# A nanobody against a Bacillaceae ATPase

The target was an ATPase from Bacillaceae, possibly a single domain of a larger protein. The site was a mostly helical surface with both nonpolar and charged side chains.

Target sequence: MLTISNLTYHIANKGYLFQNVTLSVQPGEIVGLTGHSGIGKSTFAKVVAGYLTPDEGTINRVQNKRQPHPVQLIWQHPEQAVNPKWRIKKVLEEAGPIDDEWLERLQIHSSWLKRFPDQLSGGELQRICIARCLMTRPDFIIADEITTMLDPITQADIWDVLRQIAKTESIGILAISHHYELLERLTDRTLSFETLSKK

Starting nanobody, a VHH of 121 residues: QVQLVESGGGLVQAGGSLRLSCAASGYTYSFYIMGWFRQAPGKEREGVAAMQIEYDLLLYADSVKGRFTISRDKGKNTVYLQMDSLKPEDTATYYCAARGYGGRVFGPFQWGQGTQVTVSS

Structure prediction before any mutation:
């Protein structure tokens, strides 16, 4: 179980970006997190994933010690999550040996392995980033607006794959989006960041 | 062998409406996603609308939100695209697409042959 208690983040000379955020994610549970742009959801994702240090509060993760980073973040802009000078094969191998099962499930063609990131569409590159994430065998994934820049068919496809994987692999997902109807349909429960942040 | 057949295209004046249909046949598994792409001459293919069937999730491109409605007939394996308030910019060949199991988890997207929609000013 991922448990976040009273998480608080302050920007020096500008005040609190969020305060006293408490939530949990069970294994295999998909929790939606809604809210207006600019209220700190992406910073919250980075803190939970371990990229930033919170000013207050705790983040408790599942006790399985199979990997050093049990919480993984998938970024909104996949082109910012990859080294543009690496072929896709090397991008994926950053997570370890390439697992053909993930390539199949995410519809990643073997011909893409020889390409550079700028030779893939945004949806193709996002599939690469998702595959890299899954190959680390995370306990929890934070999906930060991961389909917002994609066409509707690619959005539905990516979420369908992620939901199936979360359920079959018992991976908890925190799905951040401003698209309320998407979260309502895809998630087990939906939380408002505005509501969570002021307690 | 899966086949997707689009129909309902045609010529319409700006502000008018059309309803596209996509009938699926020859499948041995359930579809999870059905949707519509369009492609105008000299332009890249654009995803327009999609339905995730299991969860009844409807998604639209920003360019068509509020004007287009995707729906399905549960009894006939048919997906519709109701297109209202049509603009000349909606002129394109419209393709149906669907995805289901093609083995263990997911098969490739299946595509129709397309139906032409032309919106005159």
């Amino acid at each position: 179980m991922l448990t976040i208690s009273n998480l608080t983040y302050h920007i020096a000379n500008k005040g609190y970006l969020f305060q006293n955020v408490t939530l949990s994610v069970q294994p295999g549970e998909i929790v939606g997190l809604t809210g207006h742009s600019g209220i700190g959801k992406s910073t919250f994702a980075k803190v939970v994933a371990g990229y930033l240090t919170p000013d207050e509060g705790t983040i408790n993760r599942v006790q399985n010690k199979r990997q050093p980073h049990p919480v993984q973040l998938i970024w909104q802009h996949p082109e910012q999550a990859v080294n543009p000078k690496w072929r896709i094969k090397k991008v994926l191998e950053e997570a370890g040996p390439i697992d053909d099962e993930w390539l199949e499930r995410l519809q990643i063609h073997s011909s893409w392995l020889k390409r550079f990131p700028d030779q893939l569409s945004g949806g193709e590159l996002q599939r690469i980033c998702i595959a890299r994430c899954l190959m680390t065998r995370p306990d929890f994934i934070i999906a930060d607006e991961i389909t917002t820049m994609l066409d509707p068919i690619t959005q539905a496809d990516i979420w369908d794959v992620l939901r199936q994987i979360a359920k079959t692999e018992s991976i908890g997902i925190l799905a951040i989006s401003h698209h309320y109807e998407l979260l309502e349909r895809l998630t087990d429960r939906t939380l408002s960041f505005e509501t969570l942040s002021k307690k | 062998q899966v086949q997707l057949v689009e129909s309902g295209g045609g010529l319409v004046q700006a502000g008018g409406s059309l309803r596209l249909s996509c009938a699926a046949s020859g499948y041995t598994y359930s579809f999870y996603i059905m949707g519509w792409f369009r492609q105008a001459p000299g332009k890249e293919r654009e995803g327009v609308a999609a339905m995730q069937i299991e969860y009844d999730l409807l998604l639209y491109a920003d360019s068509v939100k509020g004007r287009f409605t995707i729906s399905r007939d549960k009894g006939k394996n048919t997906v519709y695209l109701q297109m209202d308030s049509l603009k000349p910019e909606d002129t394109a060949t419209y393709y149906c697409a669907a995805r289901g199991y093609g083995g263990r988890v997911f098969g490739p997207f299946q595509w129709g042959q397309g139906t032409q929609v032309t919106v005159s000013s």

Numbering is sequential along each chain and follows no antibody scheme. All structures and effects on binding were computed, not measured.

The target's central helix presented nonpolar Pro152, Ile153 and Ala156, then acidic Asp157 and Asp160, then Arg163 and Gln164. On one flank lay Leu182, Arg185 and Leu186, against the binder's CDR2. On the other lay Glu104, Arg105 and Gln107, near CDR3. Each variant was built on and compared with the template, the best design up to that point.

## The central helix and its flanks

With Q52R/V105Q/F106W, the binder was predicted to bind much less strongly than the starting template. Its Gln52 had hydrogen-bonded to target Asp160, its Phe106 had rested on Asp160, Val161 and Gln164, and its Val105 had only grazed Arg105. Arginine and tryptophan may have crowded the helix, but no reliable pose emerged to show this.

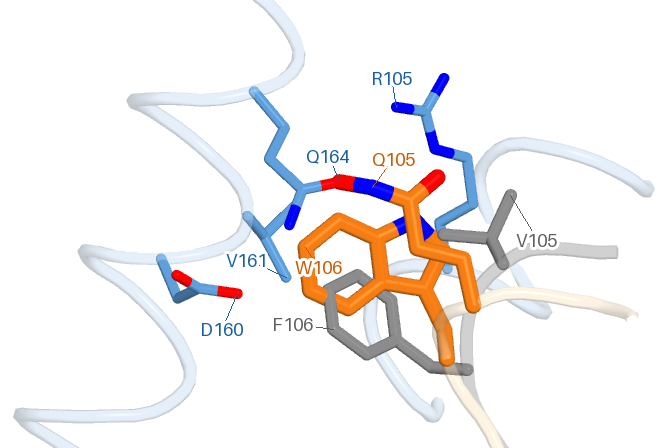
F106W and V105Q near target Arg105, Asp160, Val161 and Gln164, with old side chains gray, new ones orange and target residues blue. Throughout, dashed lines are the polar contacts of just the one model drawn; the discussion ignores those that don't recur across predictions.

For L57R/L59M/R99P, predicted association was strongly disfavored, and the placement became uncertain. Binder Leu57 had covered target Leu182, Arg185 and Leu186, Leu59 had lain across Pro152, Gln155, Ala156 and His179, and Arg99 had formed a salt bridge with Asp157. With all of these disturbed at once, no substitution could be singled out.

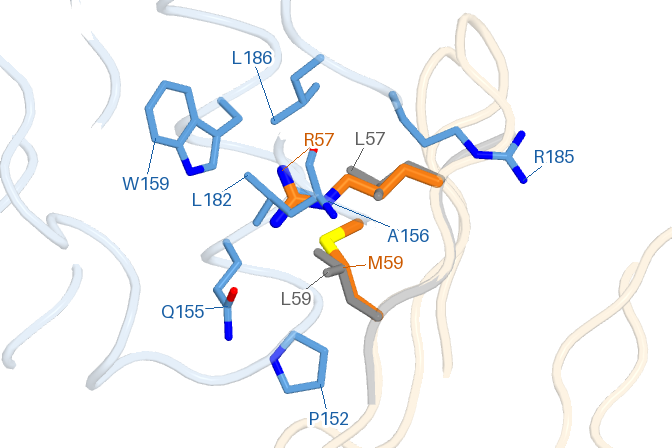
L57R and L59M, laid onto the template's pose, near target Pro152, Ala156, Leu182 and Arg185.

L59T alone gave a large decrease in predicted binding, with no dependable pose. Threonine is shorter and more polar than leucine, and branches closer to the backbone. I infer that the patch around target Pro152 and Ala156 depended on leucine's particular reach and shape.

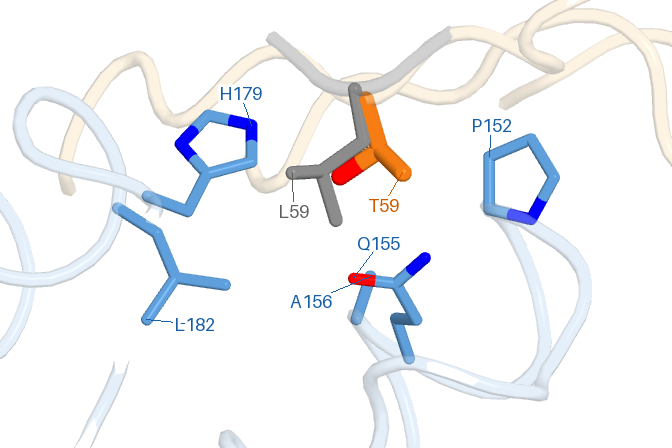
L59T, laid onto the template's pose, near target Pro152, Gln155, Ala156 and His179.

Edited by Y32F/R99Q, the binder was expected to bind far more weakly, and could not be placed with confidence. Phenylalanine preserved the ring that binder Tyr32 had set against target Asp160, whereas glutamine removed the charge that had paired Arg99 with Asp157. The lost charge was the likelier cause, though it was not tested alone.

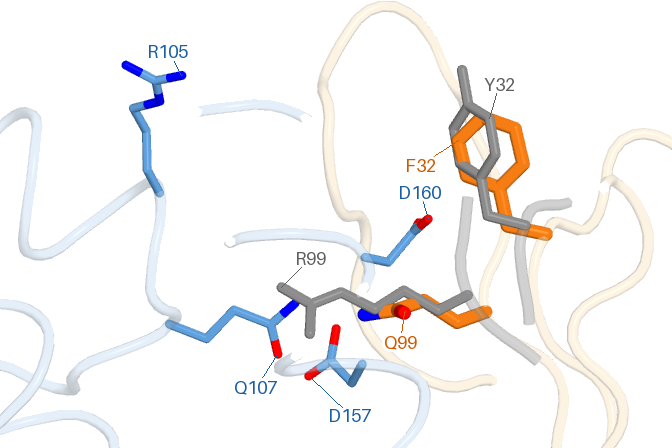
R99Q and Y32F near target Gln107, Asp157 and Asp160.

Modelled association for G35L/V105I fell far below the template's, leaving no trustworthy pose. Binder Gly35 and Val105 had only brushed target Ile153 and Arg105, respectively, so lost contacts explained little. A leucine may simply not have fitted where there had been no side chain.

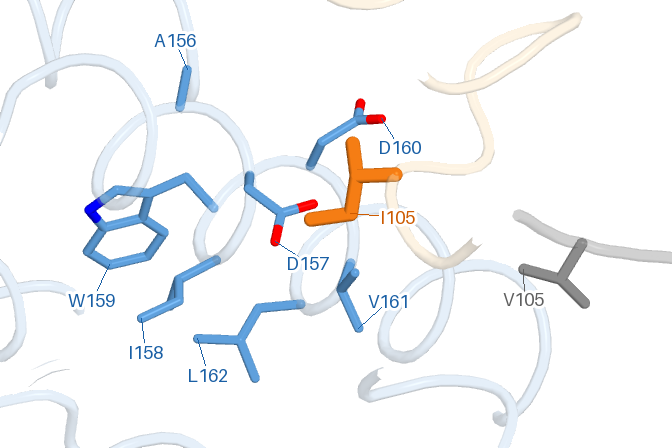
V105I, laid onto the template's pose, with target Asp157, Asp160 and Val161.

F106Y produced an increase in predicted binding and became the template. The binder's ring still lay on target Val161 and Gln164, and now made a hydrogen bond to Asp160. Binder Tyr32 also gained a hydrogen bond to Asp157, while Gln52 lost some packing on Asp160. A hydroxyl donor beside a carboxylate plausibly accounted for the gain.

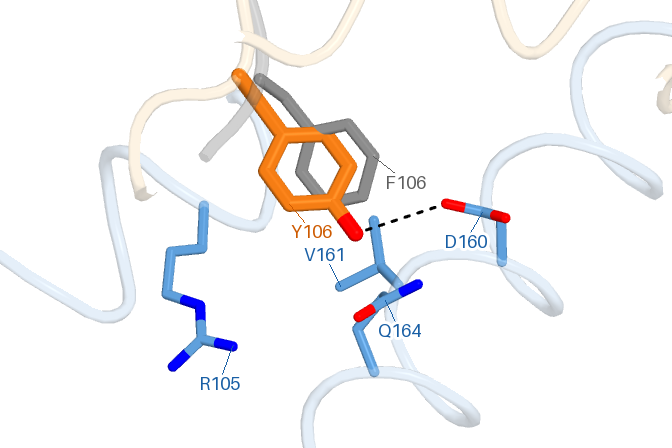
F106Y near target Asp160, Val161 and Gln164.

## The Arg163 and Arg185 edge

With Y55F/L57S/F109L, the binder was predicted to bind much less strongly, and no settled pose was found. Binder position 55 lost the hydroxyl suited to bonding with target Arg163, position 57 lost its bulk over Leu182 and Leu186, and position 109 lost the ring that had lain on Ile153 and Asp157. Any of these could have contributed.

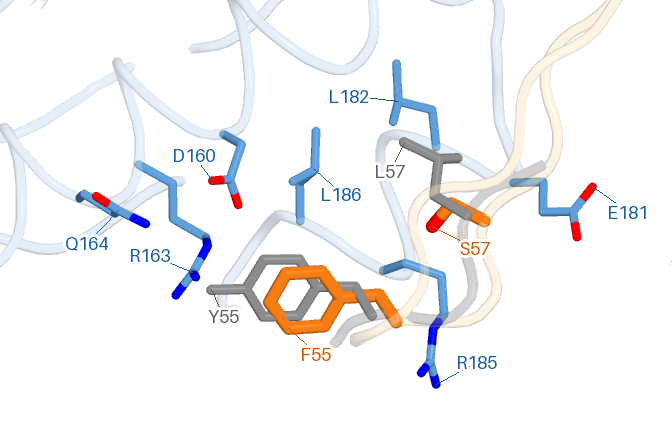
Y55F and L57S near target Arg163, Leu182, Arg185 and Leu186.

For Y55F/Y106F/F109L, computed association was disfavored relative to the template. Binder Phe55 still lay against target Arg163, but without a hydrogen bond. The restored Phe106 made none to Asp160 and shifted toward Gln107, Arg127 and Ile158, while Leu109 kept Ile153 but left Asp157. Lost polar contacts and a rearranged CDR3 probably both mattered.

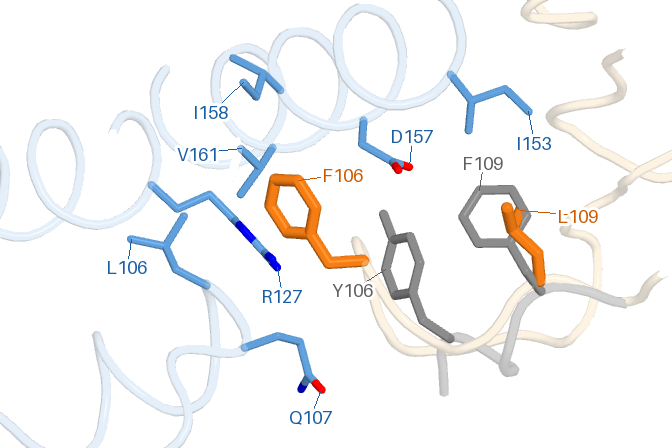
Y106F and F109L, with the old binder laid onto the new pose, near target Gln107, Arg127, Ile153 and Asp157.

The predicted change for G35A/Y55F/L59I was a large decrease, with the pose unresolved. Besides enlarging binder Gly35 and removing the Tyr55 hydroxyl, this variant reshaped Leu59 over target Pro152 and Ala156. Isoleucine branches near the backbone as threonine does, so the result fitted a shape requirement at position 59 without proving one.

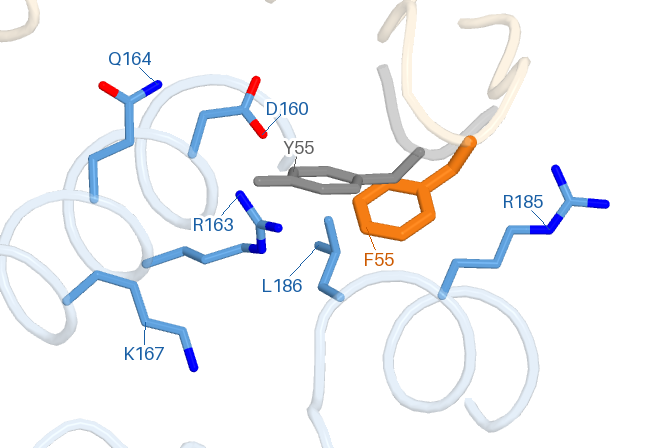
Y55F near target Arg163, Arg185 and Leu186.

Given Q52W/Y55L/P108E, the binder was expected to bind more strongly, and all three were carried forward. Binder Trp52 kept a hydrogen bond to target Asp160 and spread over Ala156, Trp159 and Leu182. Leu55 gave up Arg163 but, like its neighbor Asp56, made a backbone hydrogen bond with Arg185. Glu108 found no lasting partner, where proline had scarcely met Gln107. The contacts pointed to CDR2 as the source of the gain, without separating its substitutions.

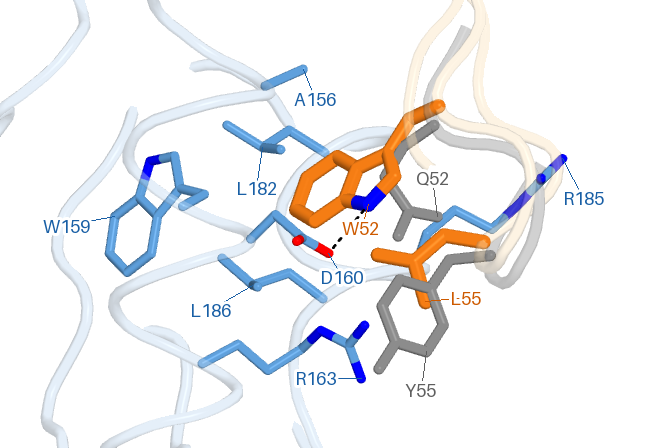
Y55L and Q52W near target Ala156, Trp159, Asp160, Leu182 and Arg185.

For L57K, predicted association was heavily disfavored, and no convincing pose remained. Binder Leu57 had been lying on target Glu181, Leu182 and Arg185. Lysine might have paired with Glu181, but it also brought positive charge beside Arg185 and replaced a compact nonpolar group. This spot seemed to favor leucine's fit over a possible salt bridge.

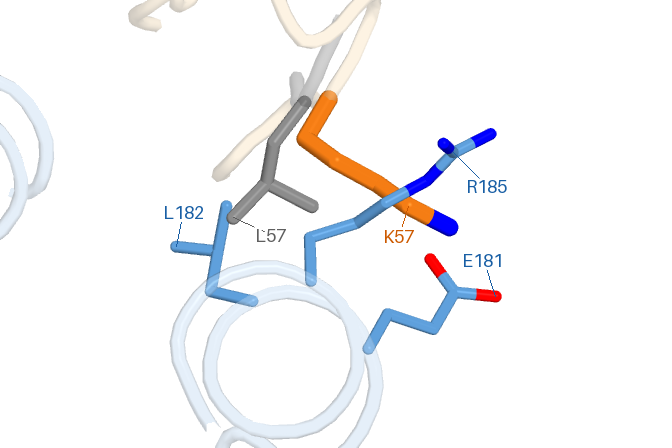
L57K near target Glu181, Leu182 and Arg185.

## The acidic pair, Asp157 and Asp160

R99A/F109Y brought a decrease in predicted binding. Binder Ala99 made no steady contact, giving up arginine's salt bridge to target Asp157 and hydrogen bond to Gln107. Tyr109 stayed on Ile153 but no longer lay on Asp157. Both substitutions thus withdrew from the same aspartate, which probably contributed to the loss.

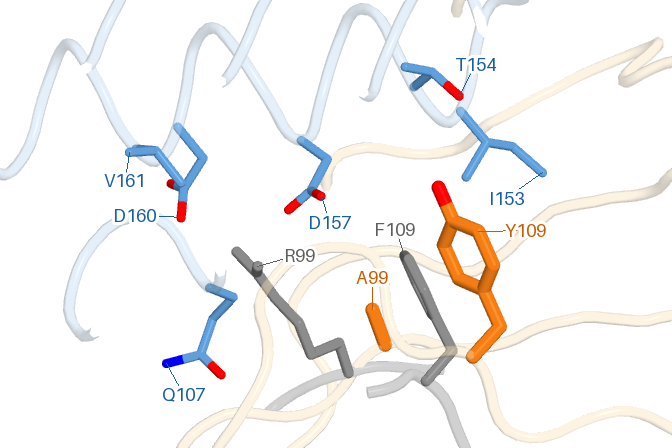
F109Y and R99A near target Gln107, Ile153 and Asp157.

With Y32F/G107R, the binder was predicted to bind more strongly, and this variant became the template. Binder Phe32 rested on target Asp160 as tyrosine had, and Arg107, like the glycine before it, only skimmed target Gln107, so the local contacts did not explain the gain. Elsewhere, binder Arg99 gained hydrogen bonds to the backbone of target Glu104 and Arg105, and Leu55 reached Arg163. The result also strengthened the suspicion that R99Q had caused the earlier loss with Y32F.

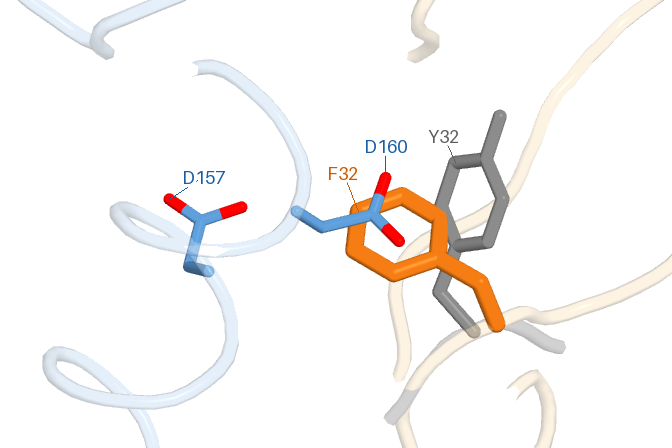
Y32F near target Asp157 and Asp160.

For F32T/D56T/R99D, modelled association was less favorable than the template's. Binder Asp99 put a negative charge beside target Asp157, losing arginine's salt bridge and backbone bonds. Binder Arg107 took over the pairing with Asp157, which may have softened the loss. Thr32 nearly lost touch with Asp160, while Thr56 kept the backbone hydrogen bond with Arg185.

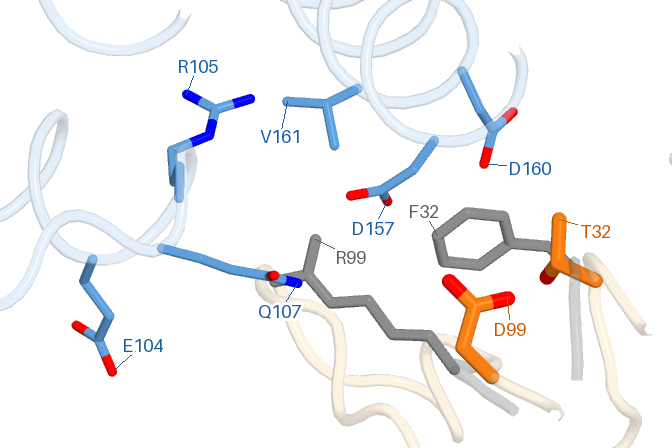
R99D and F32T near target Glu104, Arg105, Asp157 and Asp160.

The computed change for L55F/Y101L/R104P was a large decrease. Binder Phe55 kept leucine's contacts and added target Leu186, but Leu101 lost tyrosine's hydrogen bonds to Asp160 and Gln164. Binder position 104 had no steady contact before or after, though proline could have altered the loop. Trp52 also lost its bond to Asp160, and Arg99 traded its backbone bonds for a salt bridge to that aspartate. The disrupted polar network probably outweighed the extra packing.

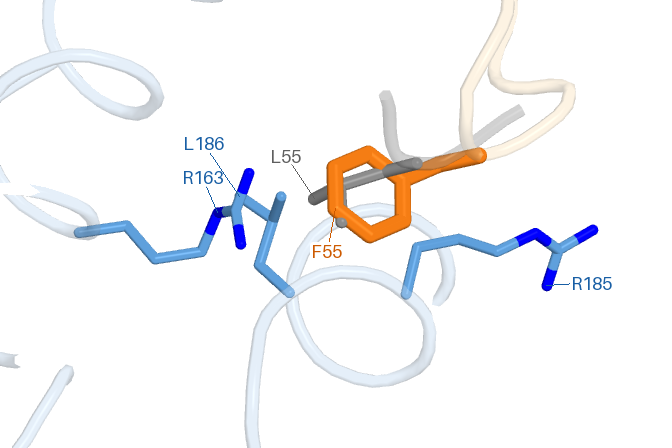
L55F near target Arg163, Arg185 and Leu186.

Edited by F32R/W52V/E108P, the binder was predicted to bind more strongly, and became the next template. Binder Arg32 formed a salt bridge with target Asp160 and lay against Gln164, despite approaching the like-charged Arg163. Val52 retained only Ala156 of tryptophan's contacts, and the restored Pro108, like glutamate, hardly met Gln107. Binder Ile33 reached Asp160 and Ala61 reached Pro152, while CDR2's backbone bonds with Arg185 disappeared. The salt bridge and a closer seating on the helix may together have repaid those losses.

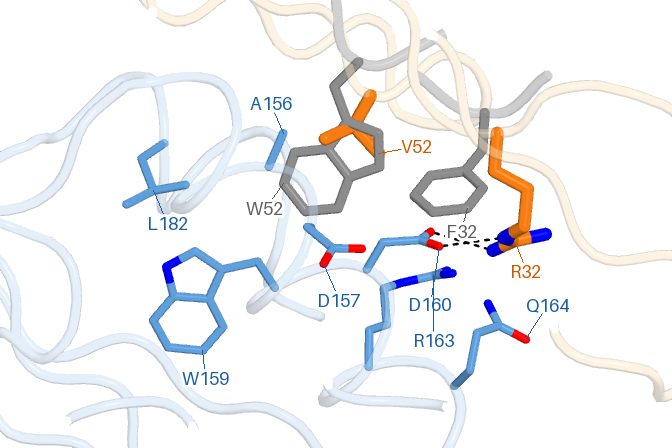
W52V and F32R near target Ala156, Trp159, Asp160, Arg163 and Gln164.

## The nonpolar patches at Ile153 and Leu182

For I33L/L55V/F109L, predicted association was on par with the template, which was retained. Binder Leu33 kept target Ala156 and Asp157 but lost Asp160. Val55 released Leu186, which binder Leu57 picked up. Leu109 left Ile153 and Asp157 and made a backbone hydrogen bond with Gln107. These exchanges apparently balanced out.

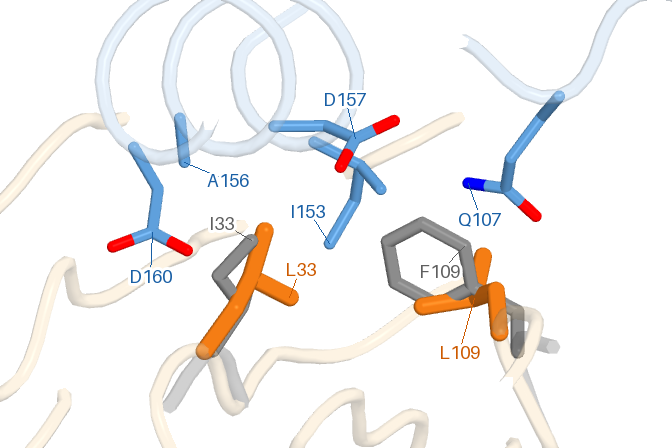
I33L and F109L near target Gln107, Ile153, Ala156 and Asp157.

L57F/Y106E/F109I gave a large decrease in predicted binding. Binder Phe57 kept target Leu182 and Arg185 and added Glu181. Binder Tyr106 had by then moved onto target Arg105, which glutamate only grazed, forming no salt bridge. Ile109 came away from Ile153 and Asp157, and Arg99 lost its bond to the backbone of target Glu104. A loosened CDR3 seemed the likeliest explanation, though no substitution was isolated.

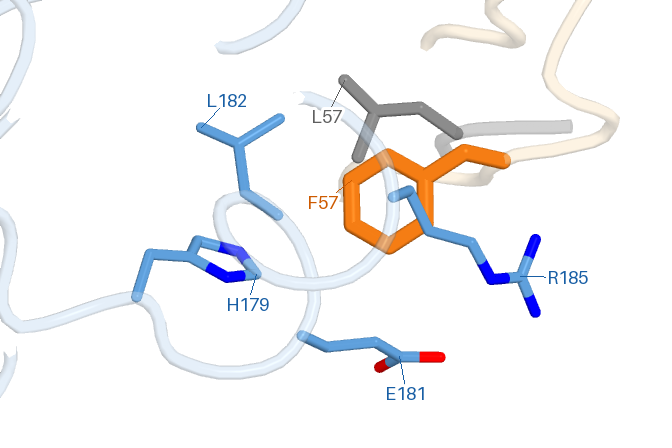
L57F near target Glu181, Leu182 and Arg185.

## The whole interface

The best design was the template formed by F32R/W52V/E108P, which differed from the start by Y32R/Q52V/Y55L/F106Y/G107R. It had a confidently modelled interface and was predicted to bind far more strongly than the starting nanobody.

Final sequence: QVQLVESGGGLVQAGGSLRLSCAASGYTYSFRIMGWFRQAPGKEREGVAAMVIELDLLLYADSVKGRFTISRDKGKNTVYLQMDSLKPEDTATYYCAARGYGGRVYRPFQWGQGTQVTVSS

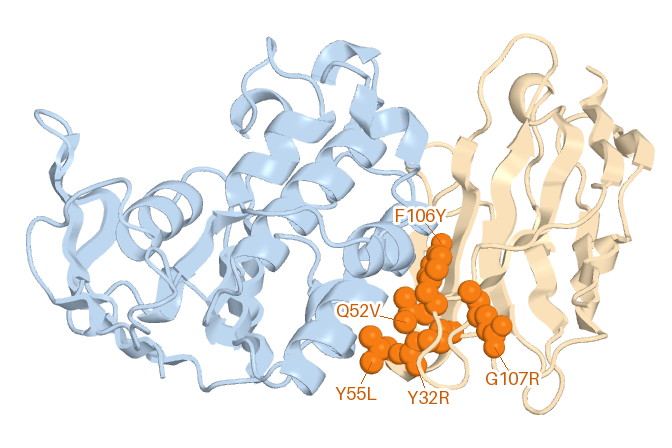
The final complex, with the target pale blue, the binder pale orange and side chains that differ from the start as orange spheres.

The predictions favored positive charge facing the target's acidic pair, with binder Arg99 on Asp157 and Arg32 on Asp160. Binder Glu54 supplied the opposite pairing with target Arg163. Every variant that replaced Arg99 fared worse, although each carried other substitutions. Tyrosine was favored over phenylalanine at binder position 106, but its partner changed along the way, so its first hydrogen bond may not have been essential.

They also favored close nonpolar packing, with binder Leu59 over target Pro152 and Ala156, and Leu57 over Leu182 and Arg185. These leucines had the most direct support, since L59T and L57K were each very costly alone. Binder Ile33, Phe37, Ala50, Val52 and Phe109 completed the cover around target Ile153 and Ala156. Modest aliphatic side chains served at binder positions 52 and 55, and positions 33 and 109 tolerated leucine in one combination.

The changes to avoid were polar or charged replacements for Leu57 and Leu59, and loss or reversal of the charge at position 99. On weaker evidence from combined substitutions, the predictions also argued against enlarging binder Gly35, placing phenylalanine at position 55, or giving up the tyrosines at positions 101 and 106.